Redesigning a minibinder against a bacterial C_GCAxxG_C_C family protein

The binder covers a mostly helical surface of its target, a bacterial C_GCAxxG_C_C family protein. Small alanines and glycines lie there among larger hydrophobic side chains and some charged ones. The binder has 78 residues and three helices. All structures and outcomes here come from computation, and none has been tested by experiment.

Target sequence: MDLKDELVLKAATGFGGGVGGRGALCGIISGSVMVIGLKHGRGREDDMSVAINAYLRCSQLLDWFKQEFGSEMCSNLTGGVDFRDPEQLAKFYATGHEKCIEMAGKTAVKLAELLE

Starting binder: GLSKKELKKLLELGWKIIQAFLMPDPKVLKILKEMDDNGKISKEELDELKEKVEEQQKKWDKEAKKFEEVVEKIEKKD

Folding the sequences together gives this model.
Amino acid sequence: MDLKDELVLKAATGFGGGVGGRGALCGIISGSVMVIGLKHGRGREDDMSVAINAYLRCSQLLDWFKQEFGSEMCSNLTGGVDFRDPEQLAKFYATGHEKCIEMAGKTAVKLAELLE
Amino acid sequence: GLSKKELKKLLELGWKIIQAFLMPDPKVLKILKEMDDNGKISKEELDELKEKVEEQQKKWDKEAKKFEEVVEKIEKKD
């Protein structure tokens, strides 16, 4: 169990900082989408209807997130931090990520509701 | 579907993923100190930023407790 969780954590890495630190899709959304996929995802033995069901849950999450916070994009939510720059990242952790912490908490609650 | 215990583990994994993106790395304080050493921030700015890092850690701990409460409610409910 811990080894499989470690592989998932590694696989998630590239979504940080809005995908590779570029300020694109918020990592809170990406991480939540991965979890939806772990419960509802299409495996090798599943047909398309499984994937479509997972898409619907991801769409619900995304619609809720955009309505709640105004955007799905990290750059819009953070004001354009370049997470690939160690000094900007350090200042972000010191001053700018409080909104992201709040968004993470609210999104975790919404994710729990969507998964039951 | 999933049992409530399995759902709890999935939600906890999701929290760990999000935490990995947002939790301050211990290196943050080292980087801030290097910026002071290089003249990019003042000593006063360094001290202020270190206090803010502690405040953000406390805020994260508060949100983590709220999440734990949500997960515990799911285990209790049908």

Substitutions are always in the binder, and each variant is built on and compared with the best design so far.

1. Arginine goes in place of Lys16, which grazes the target's Leu9, and tryptophan in place of Met23, which grazes its Tyr93. The prediction is essentially unchanged, so the starting design stays. Arg16 reaches the target's Met1, while Trp23 remains as peripheral as the methionine.

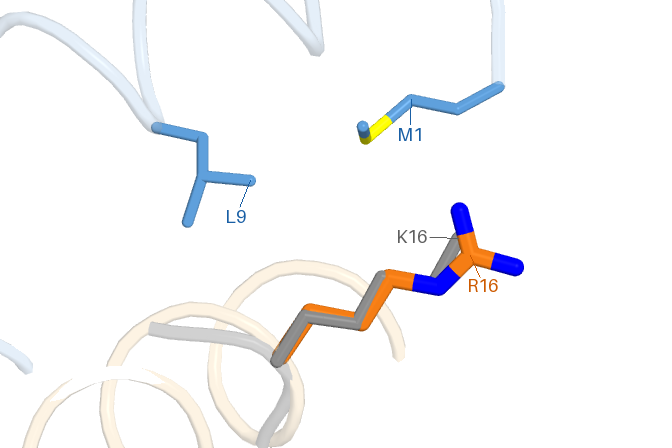
Arginine in place of Lys16 near Met1 and Leu9, with the old side chain gray, the new one orange and target residues blue. Throughout, dashed lines are the polar contacts of just the one model drawn; the text follows the consensus of the predictions, so the two can differ.

2. This variant has tyrosine in place of Ile18, which contacts the target's Ile28 and Ala104, glutamine in place of Ala20, which has no steady partner, and leucine in place of Val53, which meets target Ala94. It is predicted to bind better, and all three carry forward. On the target, Tyr18 adds Ala108 and a hydrogen bond to Ser32, Gln20 hydrogen-bonds to the Leu9 backbone, and Leu53 adds Tyr93. Longer side chains probably fill unused space, though their shares cannot be separated.

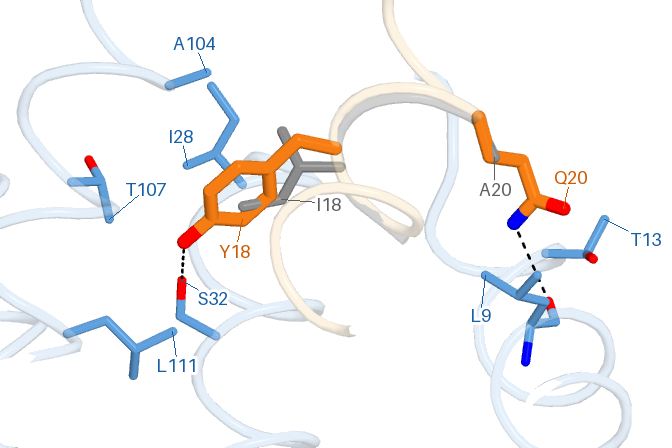
Tyrosine in place of Ile18 and glutamine in place of Ala20, with target Leu9, Thr13, Ile28, Ser32 and Ala104.

3. Alanine in place of Lys9, which forms a salt bridge with the target's Asp2, comes with glycine in place of Glu45, which brushes its Lys91. The pair is computed to be unfavorable. Neither new residue holds a contact. The lost charge pair may matter, and glycine may also loosen the third helix.

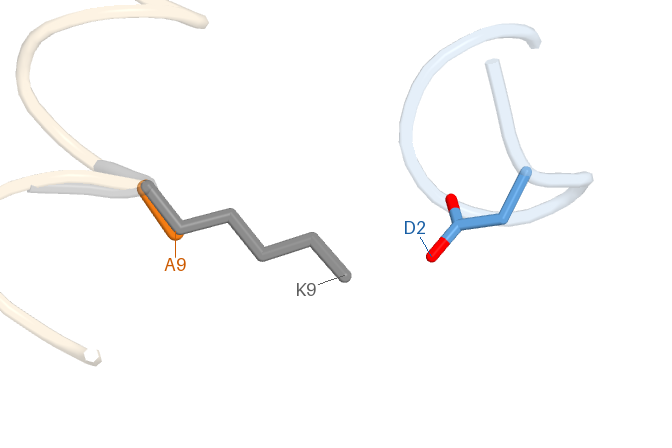
Alanine in place of Lys9, with target Asp2.

4. Phenylalanine goes in place of Leu7, beside the target's Leu115; tryptophan in place of Tyr18, the partner of its Ser32; and tyrosine in place of Phe21, which nestles among its Ala12, Thr13, Phe15, Gly16 and Gly27. The variant comes out behind in the prediction. All three gain contacts, but the Ser32 hydrogen bond disappears. That loss, or crowding, may outweigh the gains.

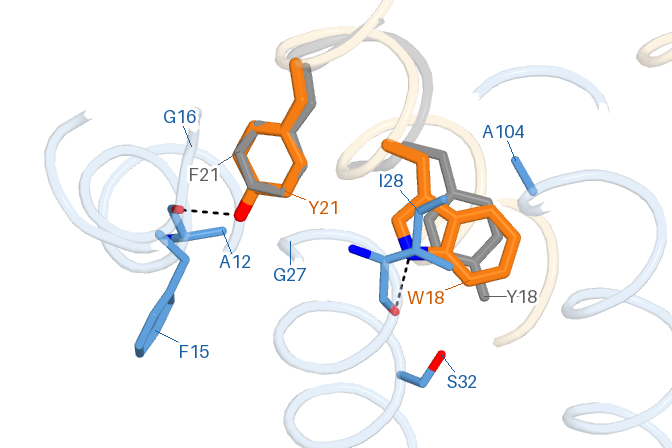
Tyrosine in place of Phe21 and tryptophan in place of Tyr18, with target Ala12, Phe15, Gly27, Ile28 and Ser32.

5. Next come alanine in place of Leu11, which rests against the target's Leu111, Ala112 and Leu115, and glutamate in place of Leu22, which meets its His97 and Cys100. Predicted binding is far worse, and the binder cannot be placed reliably. Shrinking one hydrophobic side chain and charging another plausibly undermines both patches.

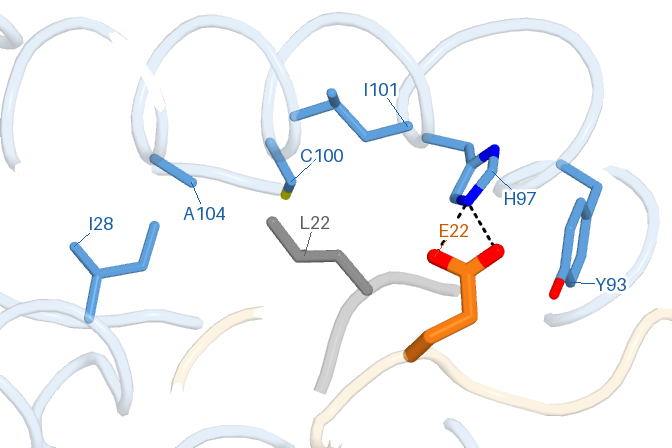
Glutamate in place of Leu22, with target Ile28, His97 and Cys100.

6. Isoleucine in place of the same Leu11 is paired with leucine in place of Glu63, which touches the target's Ile101. This variant falls far behind in the prediction. Leu63 keeps its partner, but Ile11 retains only target Ala112. Branching nearer the backbone may keep it from reaching the target's leucines.

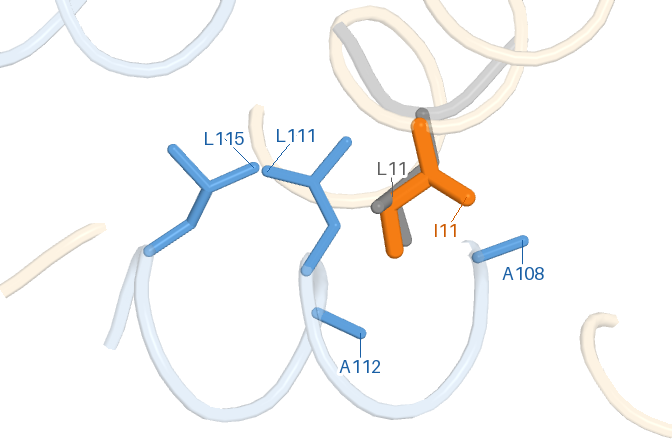
Isoleucine in place of Leu11, with target Leu111, Ala112 and Leu115.

7. Phenylalanine in place of Leu11 comes with arginine in place of Ile17, which contacts the target's Ala12, and asparagine in place of Lys52, which skims its Ala94 and Thr95. The combination is computed to be strongly unfavorable, and no dependable binding arrangement emerges. The ring may fit poorly, or arginine may bring charge into a nonpolar spot.

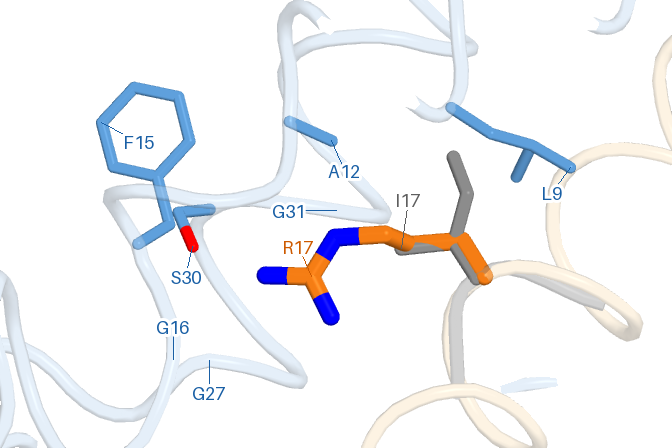
Arginine in place of Ile17, with target Leu9, Ala12 and Phe15.

8. Here glutamate stands in place of Leu11, and alanine in place of Leu53, which lies against the target's Tyr93 and Ala94. The variant is predicted to bind far worse. Glu11 loses both target leucines, and Ala53 has only a backbone hydrogen bond to Ala94. Reduced hydrophobic contact is the likely cost.

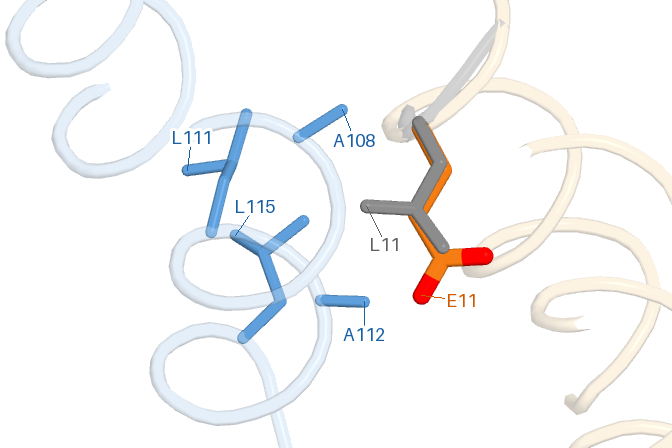
Glutamate in place of Leu11, with target Leu111, Ala112 and Leu115.

9. Threonine goes in place of Val28, which contacts the target's Ala90 and Tyr93, and phenylalanine in place of Val70, which just reaches its Val109. The variant comes out ahead in the prediction, and both are kept. Thr28 holds only Ala90, while Phe70 settles against target Val109 and Ala112. The ring's reach is a plausible source of the gain, though it is not tested alone.

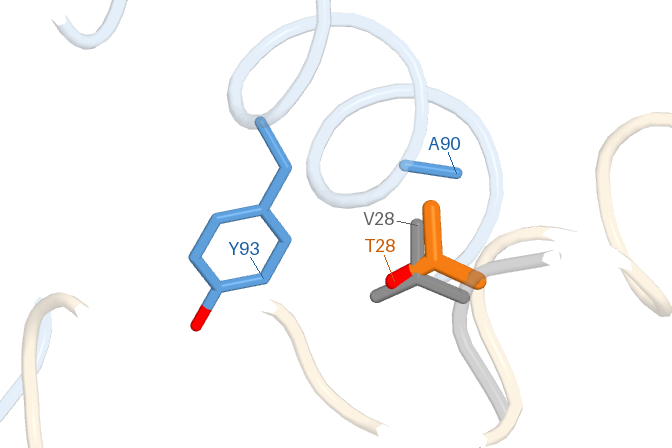
Threonine in place of Val28, with target Ala90 and Tyr93.

10. Phenylalanine in place of Gly14 accompanies valine in place of Ile74; the old residues lightly touch the target's Val35 and Ala112, respectively. Predicted binding is worse. Val74 has no steady partner. Phe14 meets a broad patch including target Ile28, Ala108 and Leu111, but the binder's Leu11, Trp15 and Tyr18 each lose a contact, suggesting that the ring displaces its neighbors.

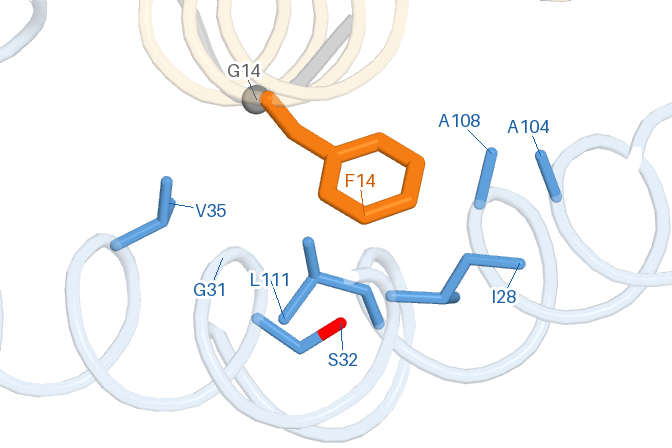
Phenylalanine in place of Gly14, with target Ile28, Ser32, Ala108 and Leu111.

11. Tryptophan goes in place of Phe21, whose backbone hydrogen-bonds to the target's Tyr93, and aspartate in place of Glu63, now touching its Ile101 and Gly105. The pair is computed to be strongly unfavorable. Trp21 loses that bond along with target Thr13 and Phe15, and Asp63 has no steady contact. One seems too bulky, the other too short.

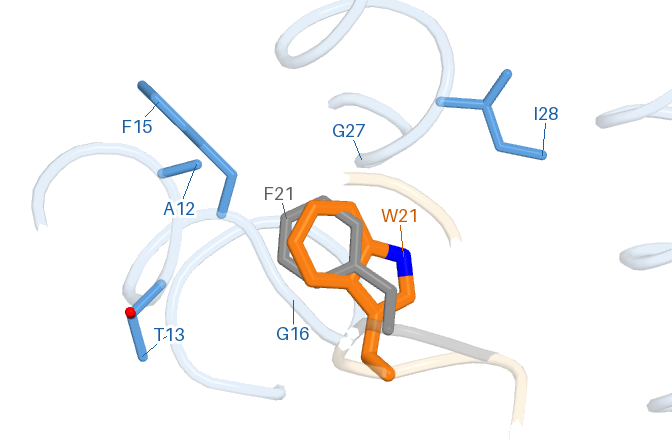
Tryptophan in place of Phe21, with target Ala12, Thr13, Phe15, Gly16 and Gly27.

12. This variant has phenylalanine in place of Lys16, marginally near the target's Asp5 and Leu9, and valine in place of Gln56, which contacts its Ala94, His97 and Glu98 and hydrogen-bonds to the Glu98 backbone. It comes out level in the prediction and is not kept. Phe16 finds target Met1, and Val56 retains only His97. The contacts do not explain why the losses cost so little.

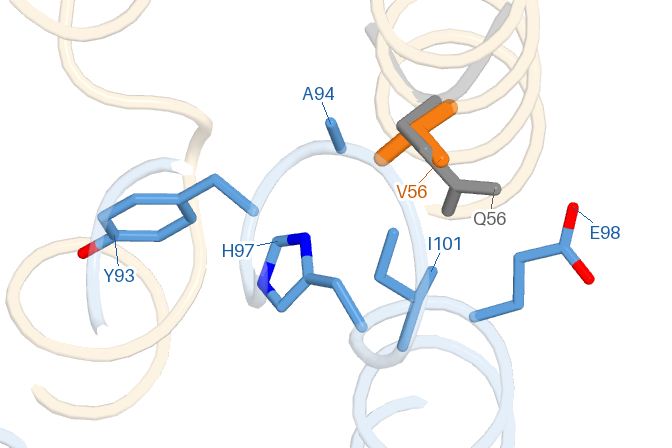
Valine in place of Gln56, with target Ala94, His97 and Glu98.

13. Arginine in place of Tyr18, whose ring meets the target's Ile28, Ala104 and Ala108, joins alanine in place of Leu53, the neighbor of its Tyr93 and Ala94. The variant is predicted to bind far worse. Arg18 preserves the Ser32 hydrogen bond but loses Ile28 and Ala108, while Ala53 loses Tyr93. The bond apparently cannot compensate for the missing packing.

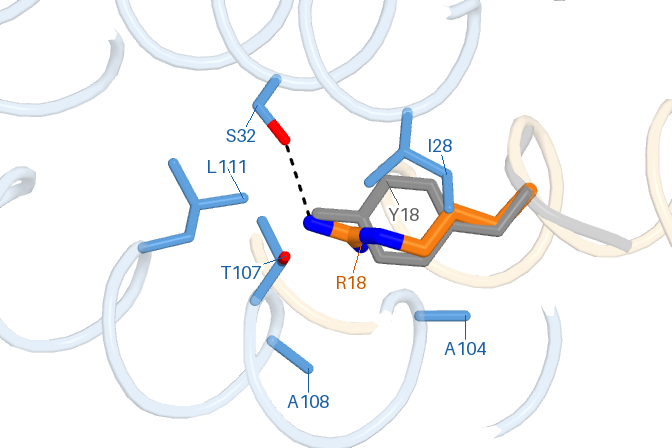
Arginine in place of Tyr18, with target Ile28, Ser32, Ala104 and Ala108.

14. Aspartate goes in place of Trp15, which covers the target's Ala104, Gly105 and Ala108, with leucine in place of Gln56 and threonine in place of Glu63, near its Glu98 and Ile101, respectively. The prediction puts this variant far behind, without a trustworthy placement. A small charged group seems a poor cover for the flat patch under tryptophan, but any of the three could contribute.

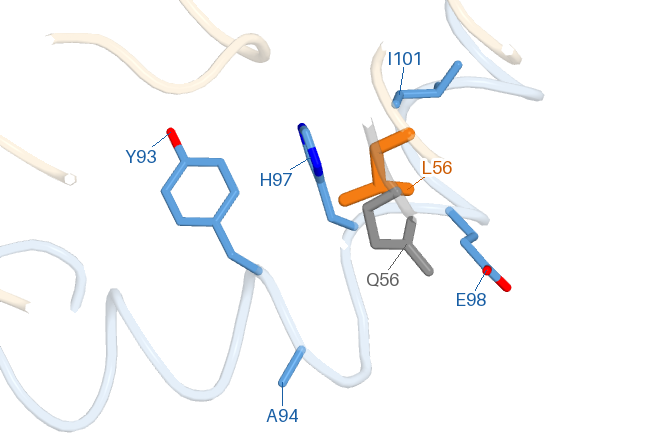
Leucine in place of Gln56, with target Ala94, His97 and Glu98.

15. Phenylalanine goes in place of Leu10, which touches the target's Val35, Leu38, Lys39 and Leu115. Arginine goes in place of both Trp15, over target Ala108, and the peripheral Lys52. The set is computed to be strongly unfavorable. Arg52 hydrogen-bonds to the target's Ala94 backbone, but Phe10 loses Leu115 and Arg15 holds no contact, again pointing to a need for nonpolar cover there.

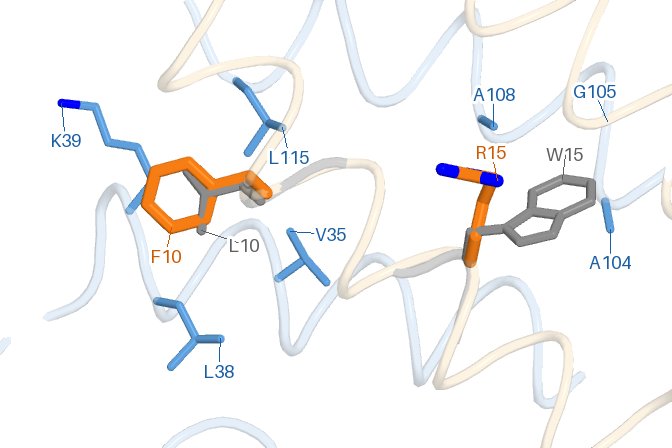
Phenylalanine in place of Leu10 and arginine in place of Trp15, with target Val35, Leu38, Ala104, Ala108 and Leu115.

16. Valine in place of Ile31, which contacts the target's Pro86, Glu87 and Ala90, comes with tyrosine in place of Leu53, against its Tyr93 and Ala94. The variant is predicted to bind better, and both carry forward. Val31 gives up Pro86 and Tyr53 keeps the same partners, so the contacts leave the gain unexplained.

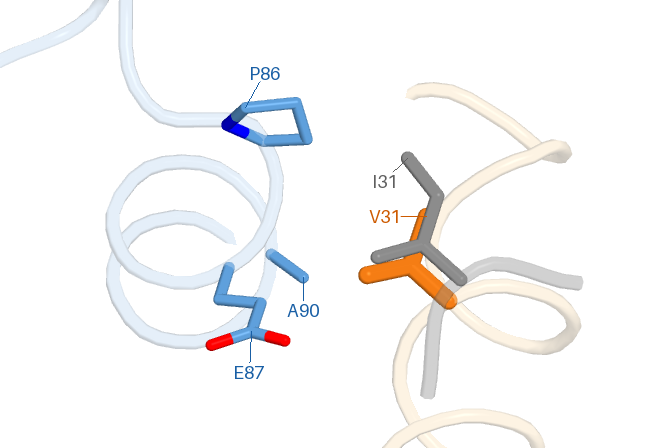
Valine in place of Ile31, with target Pro86, Glu87 and Ala90.

17. Phenylalanine in place of Gly14, near the target's Val35, is combined with isoleucine in place of Tyr18, the partner of its Ser32, and leucine in place of Tyr53, against its Tyr93 and Ala94. The variant comes out behind in the prediction. Leu53 keeps those partners, but Ile18 holds only target Ile28. Phe14 gains many contacts while the binder's Leu11, Trp15 and Ile17 lose some, so a smaller residue 18 apparently does not relieve the crowding.

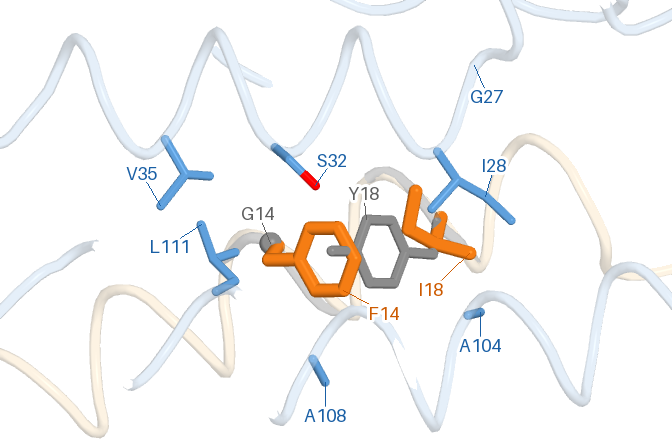
Phenylalanine in place of Gly14 and isoleucine in place of Tyr18, with target Ile28, Ser32, Val35 and Ala108.

18. Phenylalanine in place of Gly14 is now paired with serine in place of Gln56, which touches the target's His97 and Glu98. Predicted binding is far worse. Ser56 trades those contacts for a hydrogen bond to the target's Tyr93 backbone. Phe14 takes up target Ala108 as the binder's Trp15 and Tyr18 lose it, again suggesting competition for space.

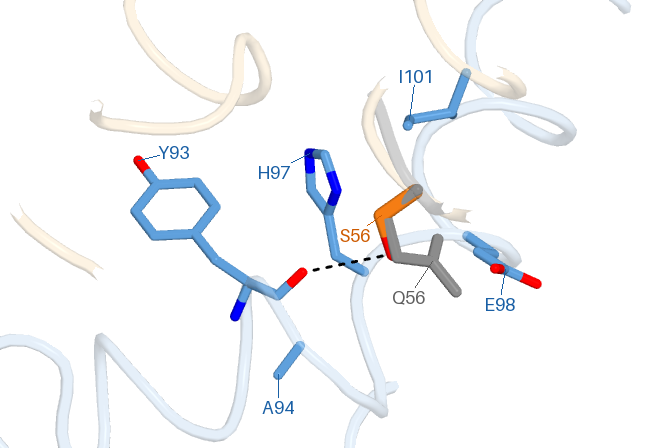
Serine in place of Gln56, with target Tyr93, His97 and Glu98.

The best design overall is variant 16, which differs from the start by Tyr18, Gln20, Thr28, Val31, Tyr53 and Phe70. It is predicted to bind far better than the start, and its interface is modelled with confidence.

Final binder: GLSKKELKKLLELGWKIYQQFLMPDPKTLKVLKEMDDNGKISKEELDELKEKYEEQQKKWDKEAKKFEEFVEKIEKKD

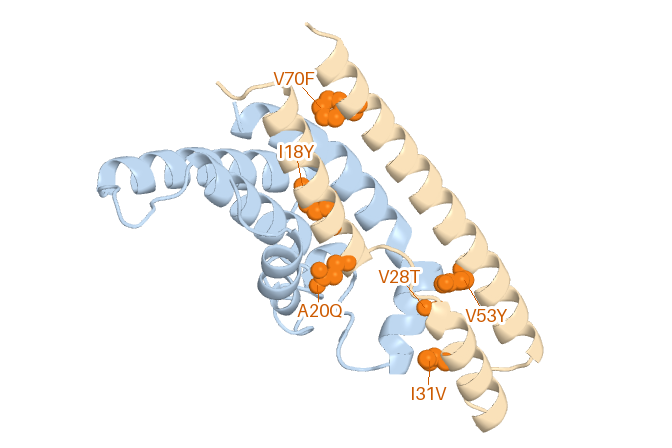
The final complex, with the target pale blue, the binder pale orange and side chains that differ from the start as orange spheres.

Because substitutions came in groups, single-position preferences are inferences. The predictions favor a closely fitted, hydrophobic first helix: Leu11 against the target's Leu111 and Leu115, Trp15 over its Ala104, Gly105 and Ala108, and Phe21 among its Ala12, Phe15 and Gly27, supported by nonpolar residues at binder positions 10, 17 and 22. Tyr18 combines packing with a hydrogen bond to target Ser32, and Gln20 adds hydrogen bonds to the target's Leu9 backbone and Thr13. On the third helix, the predictions favor aromatic rings at 53, against target Tyr93 and Ala94, and at 70, against target Val109 and Ala112.

They argue against replacing the binder's Leu11, putting a ring at 14, enlarging Phe21, shrinking 53 to alanine, or bringing charge to 15, 17, 18 or 22. On this surface, extra contacts appear to help mainly when neighboring side chains keep their own.